# Mutating a minibinder against initiation factor 2B

The target is initiation factor 2B from unclassified Theionarchaea, possibly a single domain of it.

Target sequence: MRIEDDHLSGAAVLTERALDYLFTLADREYPSVDDFLSFLRKECLKLSESQKSMVSLRHELSHVMCSVEKAKEEKEKGKRKETEEILEELKQVLRQSATERLHCLREAEITIIQTGTSLIKEGSLLLTHSRSSTVEKILLHAYQKKSFHVIVTESRPNFEGNLLAEVLGKAGIPVTLIVDAAASFFNPDVVLVGADSITPEYVINKIGTRFLAACFPIYVACSANKFTEEEVIIEEKDPAEVLTEQYENVTIRNYYFDRTPLKLIAGFITEHGILTPEKVKSLYFH

Starting binder: NRREEKLFYTRIVFELDKLIDATKLSTSKRVRLYIIILKIDFAVSQGESRETIEKLIEEFFRVLEE

The two are predicted to dock like this:
């Protein structure tokens, strides 16, 4: 499945796949340095536009693109080299930058997993919504050390929660799978979700997160590359995923994401610790 | 050097992730392999010995081939 067509994978998985794709672009032939950079910019833009709510994707692709562009400037300022030699050096910068970013993401995730595990007590009841790979890893890691039960919402309209429930169940974790609206039947000790992006005003995450935040204190597991001051646009999705039939005077609308005010978040589990909304604002927003 | 070794194993682990996705596996085996991947990521991040990391990679392939 192409990255731009994937509606089931979370932001962290898609970002890693995008970095790997960029890595492979260094293996292609290009007529010139300018053609290489033009193609690379075009591909970064295409990927970023395909998943607009996933700010980590934009940040990581931009980081790699900037690294290559900076290297071009530096190599052109120094002793003049042949164009072919510069091109091969820039391809290697692309490979190195993509790998470095992948490594940084995985190191940050390990810290987040360790911190998130500390939030889970023996015998507790957890609830999660959507399928965050970071939350999934926290739960899989924590269960090696502690016993607990997980409530998983099916996560309409894409049902990625069903996939998470199967994975956790196969790992031996007791799971209760529910429709999204049934969450209020339960009194979980911890509600743990991921995020696609965090702005000064909102967490952007799977639709239904706003409702959960109204019912429970929620924790958001996220790496710092999901924080942005940029406007995050929530796009409408194919209404046929809700209902394929058409009724007179009925408009069908479909959204994958919603917005949750930061003040409703109990804490952000990051590679820098568990941060309050106020601490997040002071560290990441100016 | 240590940093280069970590980057090397990061590429290896990501290739193992891709292998899981590219292989037709039962959900049970996929979960077992995913847990091993997580253990490898921890070992790489915490700077554990090459021997420890390579034993986990060997376990990955042993489970894959069962």
């Amino acid at each position: 499945m192409r990255i731009e067509d994937d509606h089931l994978s979370g932001a962290a998985v898609l970002t890693e796949r995008a970095l790997d794709y960029l890595f492979t672009l260094a293996d292609r032939e290009y007529p010139s340095v300018d053609d290489f950079l033009s193609f690379l910019r075009k591909e970064c833009l295409k990927l970023s536009e395909s998943q607009k709510s996933m700010v980590s994707l934009r940040h990581e692709l931009s980081h790699v693109m900037c690294s290559v562009e900076k290297a071009k400037e530096e190599k052109e300022k120094g002793k003049r080299k042949e164009t072919e030699e510069i091109l091969e050096e820039l391809k290697q910068v692309l490979r190195q930058s993509a790998t470095e970013r992948l490594h940084c993401l995985r190191e940050a995730e390990i810290t987040i997993i360790q911190t998130g595990t500390s939030l889970i007590k023996e015998g507790s009841l957890l609830l999660t919504h959507s399928r965050s790979s970071t939350v999934e890893k926290i739960l899989l890691h924590a269960y090696q050390k502690k016993s607990f039960h997980v409530i998983v919402t099916e996560s309409r309209p894409n049902f990625e929660g069903n996939l998470l429930a199967e994975v956790l169940g196969k790992a031996g974790i007791p799971v209760t799978l529910i429709v999204d609206a049934a969450a209020s039947f339960f009194n979980p000790d911890v509600v743990l979700v991921g995020a696609d992006s965090i702005t000064p005003e909102y967490v952007i995450n799977k639709i239904g997160t706003r409702f959960l935040a109204a019912c429970f204190p929620i924790y958001v597991a996220c790496s710092a590359n999901k924080f942005t001051e940029e406007e995050v646009i929530i796009e409408e999705k194919d209404p046929a995923e809700v209902l394929t039939e058409q009724y007179e005077n009925v408009t069908i609308r479909n959204y994958y994401f919603d917005r949750t005010p930061l003040k409703l978040i109990a804490g952000f589990i990051t590679e820098h610790g568990i941060l309050t909304p106020e601490k997040v604002k002071s560290l990441y927003f100016h | 050097n240590r940093r280069e070794e970590k980057l090397f194993y990061t590429r290896i682990v990501f290739e193992l992730d891709k292998l899981i996705d590219a292989t037709k596996l039962s959900t049970s085996k996929r979960v077992r392999l995913y847990i091993i991947i997580l253990k490898i990521d921890f070992a790489v991040s915490q700077g554990e010995s090459r021997e420890t990391i390579e034993k986990l990679i060997e376990e990955f392939f042993r489970v894959l081939e069962e």

Nothing here is measured: every structure and outcome is a computed prediction.

## Along binder helix 2

The first variant combines Ala22→Asp and Ser45→His. Binder Ala22, in helix 1, has no stable target contact, while Ser45, in helix 2, rests against target Ile110. The predicted effect on binding, judged against the starting design, is an improvement, and this variant becomes the baseline, the best design so far. His45 hydrogen-bonds to target His103 and lies against Arg106, Glu107 and Ile110. Asp22 makes no lasting contact, so the histidine's longer reach is the likelier cause.

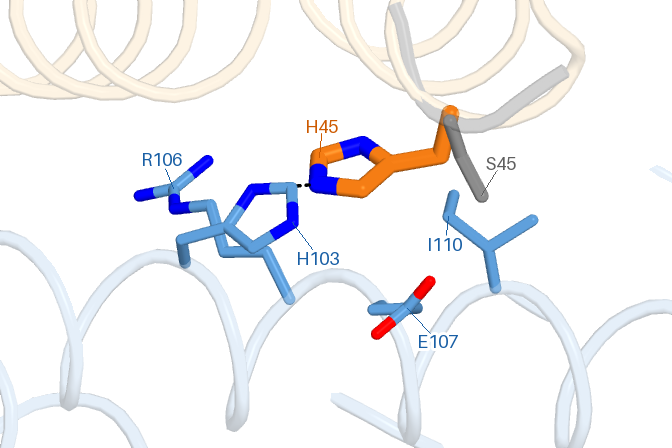
Ser45→His beside target His103, Arg106, Glu107 and Ile110, with the old side chain gray, the new one orange and target residues blue. Here and below, any dashes link polar atoms that lie close in one sampled model; the text goes by what most predictions agree on, which may be fewer bonds.

Val31→Ala and Ile35→Leu both fall in helix 2. Val31 nestles against target Val167, Lys170 and Ala171, while Ile35 grazes Gln144 and Ala171. The variant shows greatly reduced predicted binding. Ala31 keeps only target Lys170, and Leu35 meets Leu140. Shrinking the valine probably leaves a hydrophobic patch uncovered.

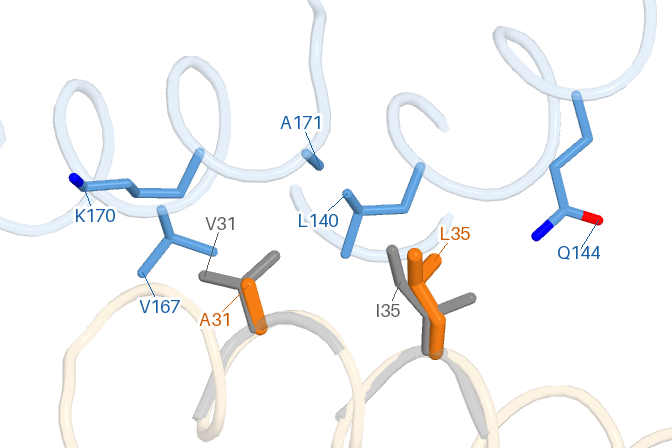
Val31→Ala and Ile35→Leu with target Leu140, Gln144, Val167, Lys170 and Ala171.

Asp21→Pro replaces a helix 1 residue that forms a salt bridge with target Arg17. It comes with Phe42→Tyr in helix 2, where the ring contacts target Ile110, Ile113, Gln114 and His141. The result is modelled as a far looser binder than the baseline. The salt bridge disappears, and Tyr42 gains a hydrogen bond to target Gln114 but loses Ile113. Proline may distort the helix, or the hydroxyl may fit a partly hydrophobic site poorly.

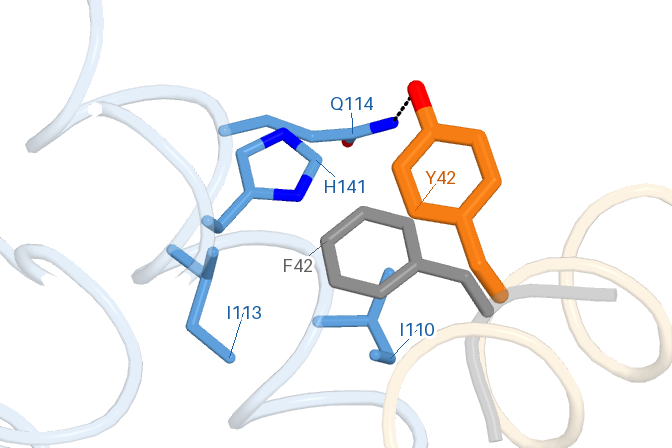
Phe42→Tyr among target Ile110, Ile113, Gln114 and His141.

## Helix 1 and the ends of helix 2

Arg3→Tyr and Phe14→Tyr change helix 1, where Arg3 only brushes target Glu100 and Phe14 lies across Glu16, Arg17, Asp20 and Leu102. The pair makes for a better predicted binder and joins the baseline. Tyr3 settles against target Glu100, while Tyr14 keeps the old partners except Arg17. Binder Asp21 also loses its salt bridge, which therefore seems dispensable. Fuller contact at position 3 may help, as may a hydroxyl in the polar surroundings of position 14.

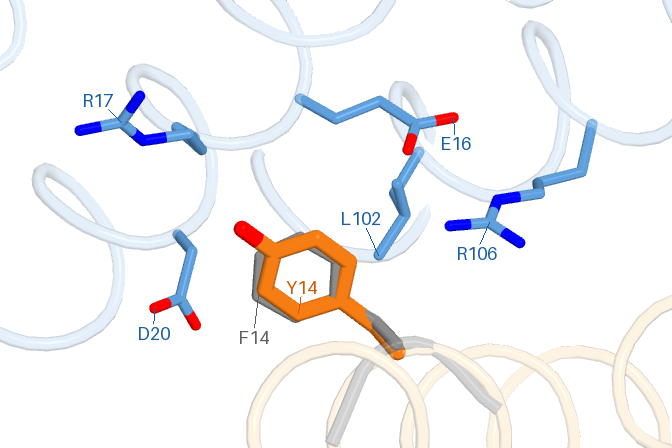
Phe14→Tyr with target Glu16, Arg17, Asp20, Leu102 and Arg106.

Ser28→Asn and Gln46→Phe sit at opposite ends of helix 2, where the original residues skim target Lys170 and Gln114, respectively. The binder is expected to end up binding far worse. The model cannot place it reliably, and such light original contacts do not explain why.

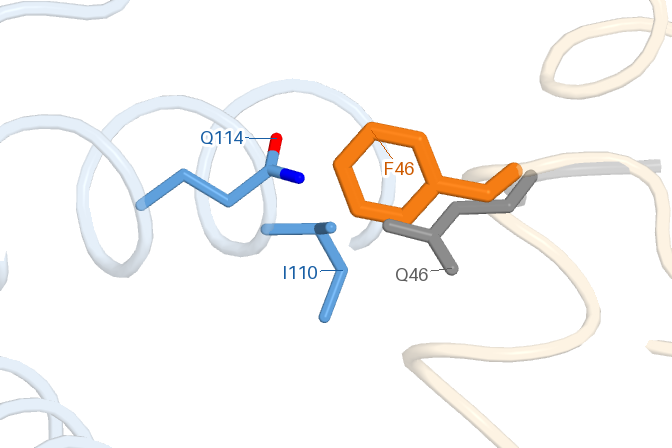
Gln46→Phe near target Ile110 and Gln114, with the variant overlaid on the earlier design's pose.

## Around binder positions 10 and 11

Arg11→Ser is paired with Leu38→Glu. In helix 1, Arg11 forms a salt bridge with target Asp20, leans on Phe23 and hydrogen-bonds to Thr99. In helix 2, Leu38 rests against target Lys137 and His141. The mutations are predicted to weaken binding severely, and no trustworthy binding mode emerges. Serine is probably too short to replace arginine, and glutamate may be costly to bury, even beside a lysine.

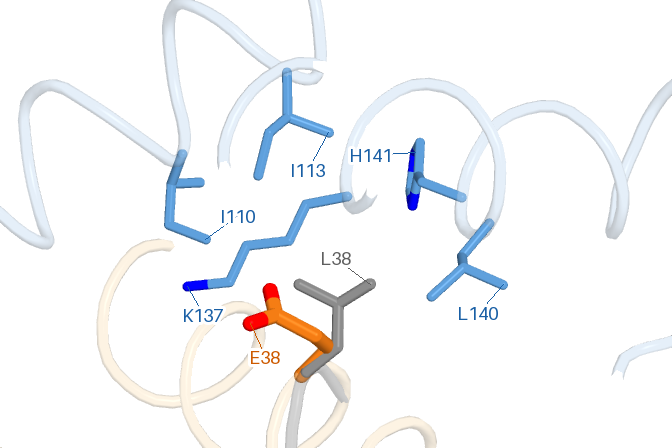
Leu38→Glu near target Ile110, Ile113, Lys137, Leu140 and His141, with the variant overlaid on the earlier design's pose.

Arg11→Tyr changes the same link to target Asp20, Phe23 and Thr99, alongside Leu64→Tyr at a helix 3 position with no regular target contact. The computed effect is a large reduction in binding. Tyr11 retains only target Phe23, and Tyr64 still finds no partner. The missing polar contacts at position 11 are a plausible cause, though position 64 could affect the fold.

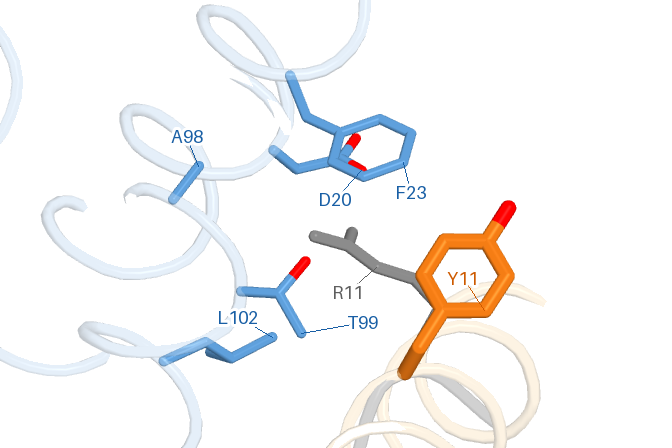
Arg11→Tyr with target Asp20, Phe23, Ala98, Thr99 and Leu102.

Thr10→Asp replaces a helix 1 residue that fits against target Leu102 and His103, hydrogen-bonding to the latter. Lys39→Leu, in helix 2, replaces one that just reaches target Gln144. The variant shows much weaker predicted binding, and its placement is uncertain. Aspartate lacks threonine's methyl group and brings a charge toward a leucine, which may be the problem.

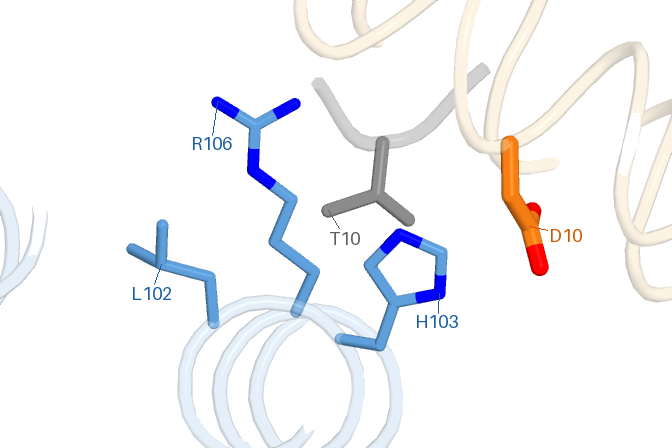
Thr10→Asp beside target Leu102, His103 and Arg106.

## The first turns of helix 1 and the aromatic contacts

Tyr3→Phe and Lys6→Glu alter neighboring turns of helix 1, which lie against target Glu100 and His103, respectively. This is predicted to be a looser binder than the baseline. Both contacts persist, and Glu6 adds a hydrogen bond to target His103, but binder Arg11 loses its bond to target Thr99. Extra negative charge near target Glu100 and Glu107 may be unfavorable, or the tyrosine hydroxyl may matter.

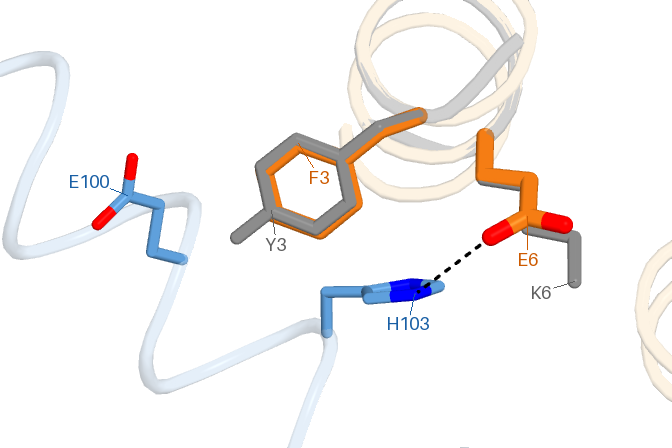
Tyr3→Phe and Lys6→Glu with target Glu100 and His103.

Lys39→Gln changes the glancing contact with target Gln144, while Phe42→Ala removes the ring bedded among target Ile110, Ile113, Gln114 and His141. Together they make for a far worse binder in the model. Gln39 behaves much like the lysine, but Ala42 hardly reaches even target Ile110, and binder Leu38 loses target His141. The vacated space most likely accounts for the drop.

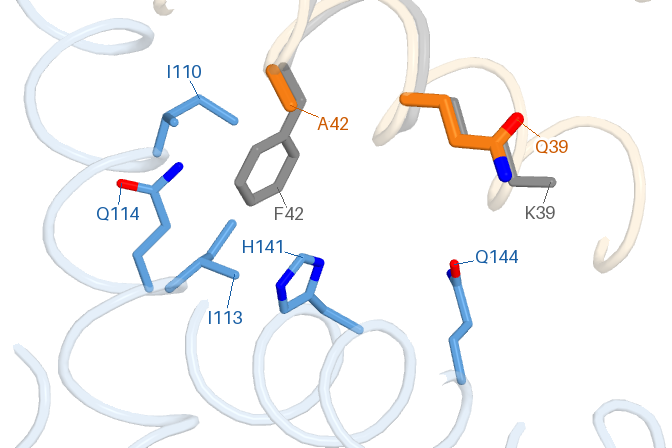
Phe42→Ala and Lys39→Gln with target Ile110, Ile113, Gln114, His141 and Gln144.

Lys6→Thr shortens a side chain resting on target His103, and Arg11→Trp replaces the partner of target Asp20, Phe23 and Thr99. The binder is expected to bind about as well as before, so the baseline stands. Thr6 nearly loses contact, while Trp11 covers target Asp20, Phe23, Thr99 and Leu102 and preserves the hydrogen bond to Thr99. Binder Tyr14 also gains a hydrogen bond to target Asp20. These contacts may offset the lost salt bridge, which tyrosine at position 11 apparently cannot do.

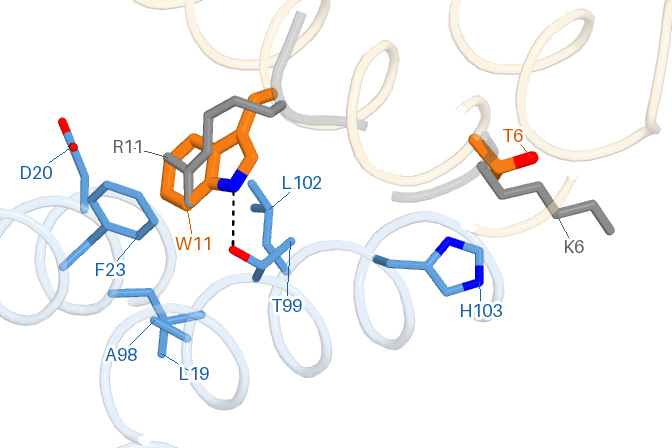
Arg11→Trp and Lys6→Thr with target Leu19, Asp20, Phe23, Ala98, Thr99, Leu102 and His103.

Lys6→Leu revisits the contact with target His103, together with Tyr34→Phe in helix 2, where the tyrosine lies along target Glu136, Lys137 and Leu140. The pair is predicted to leave binding essentially unchanged and is not carried forward. Leu6 keeps target His103, and Phe34 gives up only Glu136. Neither the lysine's charge nor the tyrosine's hydroxyl appears essential.

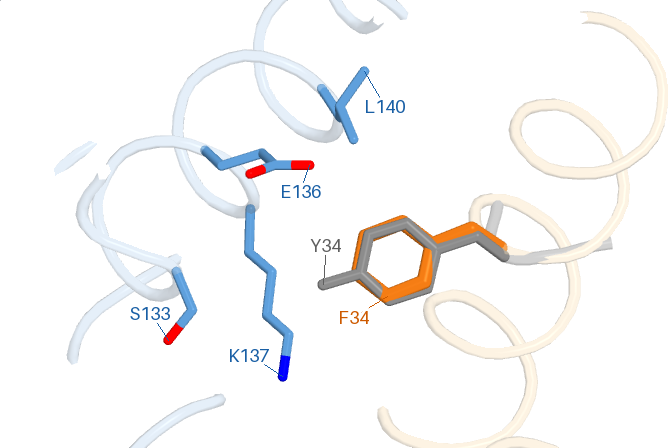
Tyr34→Phe beside target Ser133, Glu136, Lys137 and Leu140.

## Near target Asp20, Arg106 and Glu136

Arg11→Ser returns, again replacing the link to target Asp20, Phe23 and Thr99. This time it comes with Val13→Tyr, at a helix 1 position that grazes target Arg106. The predicted effect is a steep reduction in binding. Ser11 keeps only faint contact with target Thr99. Tyr13 lies against and hydrogen-bonds to target Arg106, but binder Asp17 loses its salt bridge to that residue. Both serine variants suggest that position 11 needs reach, although neither isolates it.

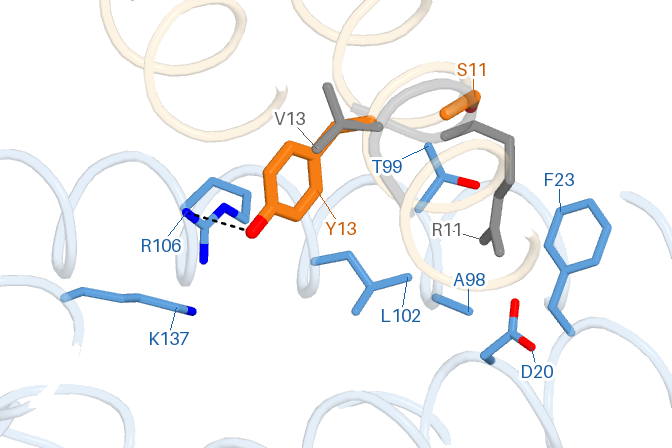
Arg11→Ser and Val13→Tyr with target Asp20, Phe23, Ala98, Thr99, Leu102, Arg106 and Lys137.

Glu15→Val removes a helix 1 charge close to the like-charged target Asp20. Asp41→Phe, in helix 2, replaces a residue that forms a salt bridge with target Arg106, touches Ile110 and sits near Glu109. The variant shows sharply reduced binding in the model. Val15 has no persistent contact, and Phe41 rests against target Arg106 and Ile110. Losing the salt bridge may outweigh any relief from repulsion, and valine also suits a helix less well.

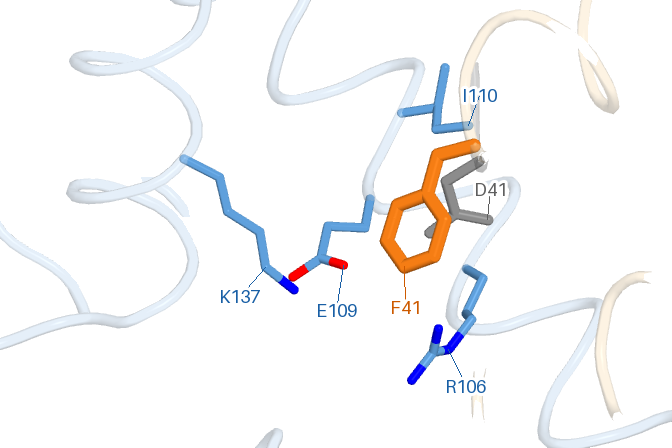
Asp41→Phe with target Arg106, Glu109, Ile110 and Lys137.

Glu15→Ala and Lys18→Ile remove two helix 1 charges near target Asp20: the glutamate that should repel it and the lysine that forms a salt bridge with it. The outcome is a far looser predicted binder, with no dependable docked position. Losing the lysine's pairing is a plausible reason, but both variants lacking Glu15 fare badly, so that residue may matter too.

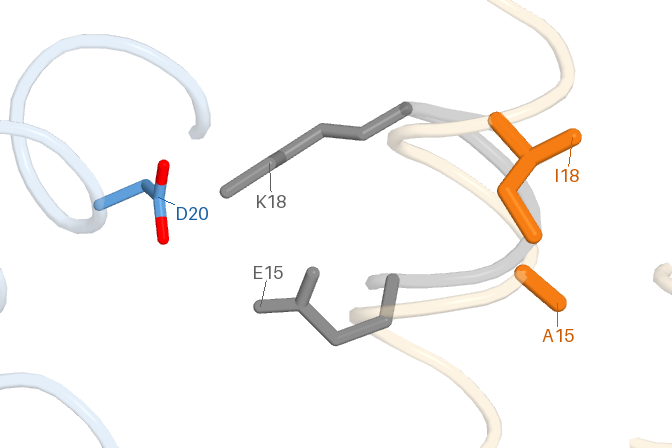
Glu15→Ala and Lys18→Ile near target Asp20, with the variant overlaid on the earlier design's pose.

Val13→Ala trims the light contact with target Arg106, and Tyr34→Lys replaces the ring lying along target Glu136, Lys137 and Leu140. The pair makes for a better predicted binder and becomes the baseline. Ala13 still grazes target Arg106, while Lys34 forms a salt bridge with Glu136 despite the nearby positive Arg131. Binder Glu4 also gains a hydrogen bond to target Gln96. The new charge pair may explain the gain, though alanine's helix preference could contribute.

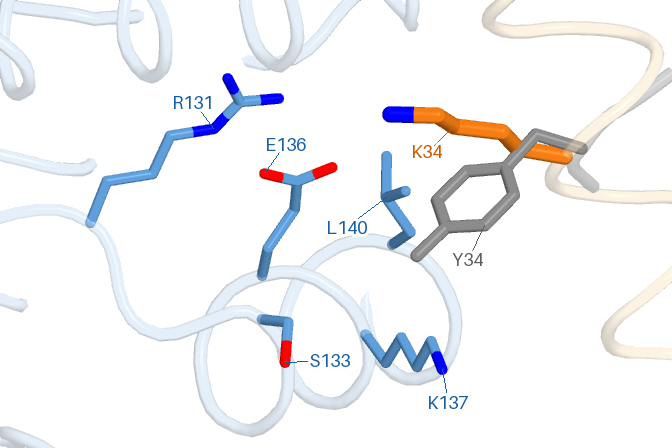
Tyr34→Lys among target Arg131, Ser133, Glu136, Lys137 and Leu140.

## The whole interface

The best design carries Arg3→Tyr, Val13→Ala, Phe14→Tyr, Ala22→Asp, Tyr34→Lys and Ser45→His. It is predicted to bind far better than the starting design, with a confidently modelled interface.

Final binder: NRYEEKLFYTRIAYELDKLIDDTKLSTSKRVRLKIIILKIDFAVHQGESRETIEKLIEEFFRVLEE

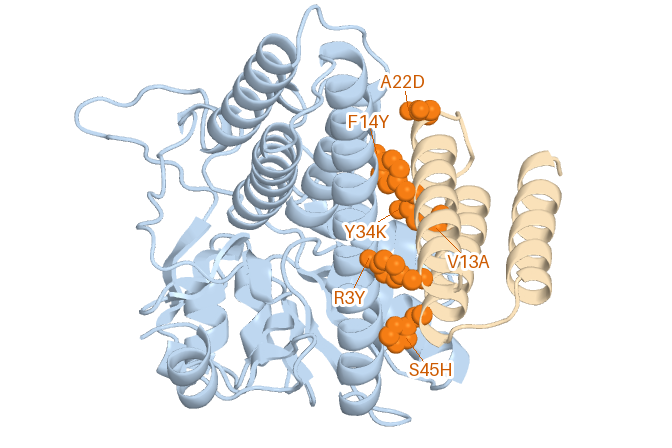
The final complex, with the target pale blue, the binder pale orange and side chains that differ from the start as orange spheres.

Because mutations come in pairs, preferences at individual positions remain inferences. On binder helix 1, the predictions favor Thr10 against target Leu102 and His103, and a large hydrogen-bond donor, arginine or tryptophan, at position 11 to span target Asp20, Phe23 and Thr99. They also favor tyrosines at positions 3 and 14, against target Glu100 and the Glu16–Asp20–Leu102 patch, with Lys18 paired to target Asp20. Position 6 appears to tolerate neutral replacements.

On helix 2, they favor hydrophobic side chains at Val31, against target Val167 and Ala171, at Leu38, against target Lys137 and His141, and at Phe42, against target Ile110 and Ile113. Polar partners complete the face: Lys34 for target Glu136, Asp41 for target Arg106, and His45 for target Glu107.

The predictions argue against shrinking binder positions 11, 31 or 42, placing acids at 6, 10 or 38, putting proline in helix 1, and exchanging the charges at 15, 18 or 41 for hydrophobic side chains.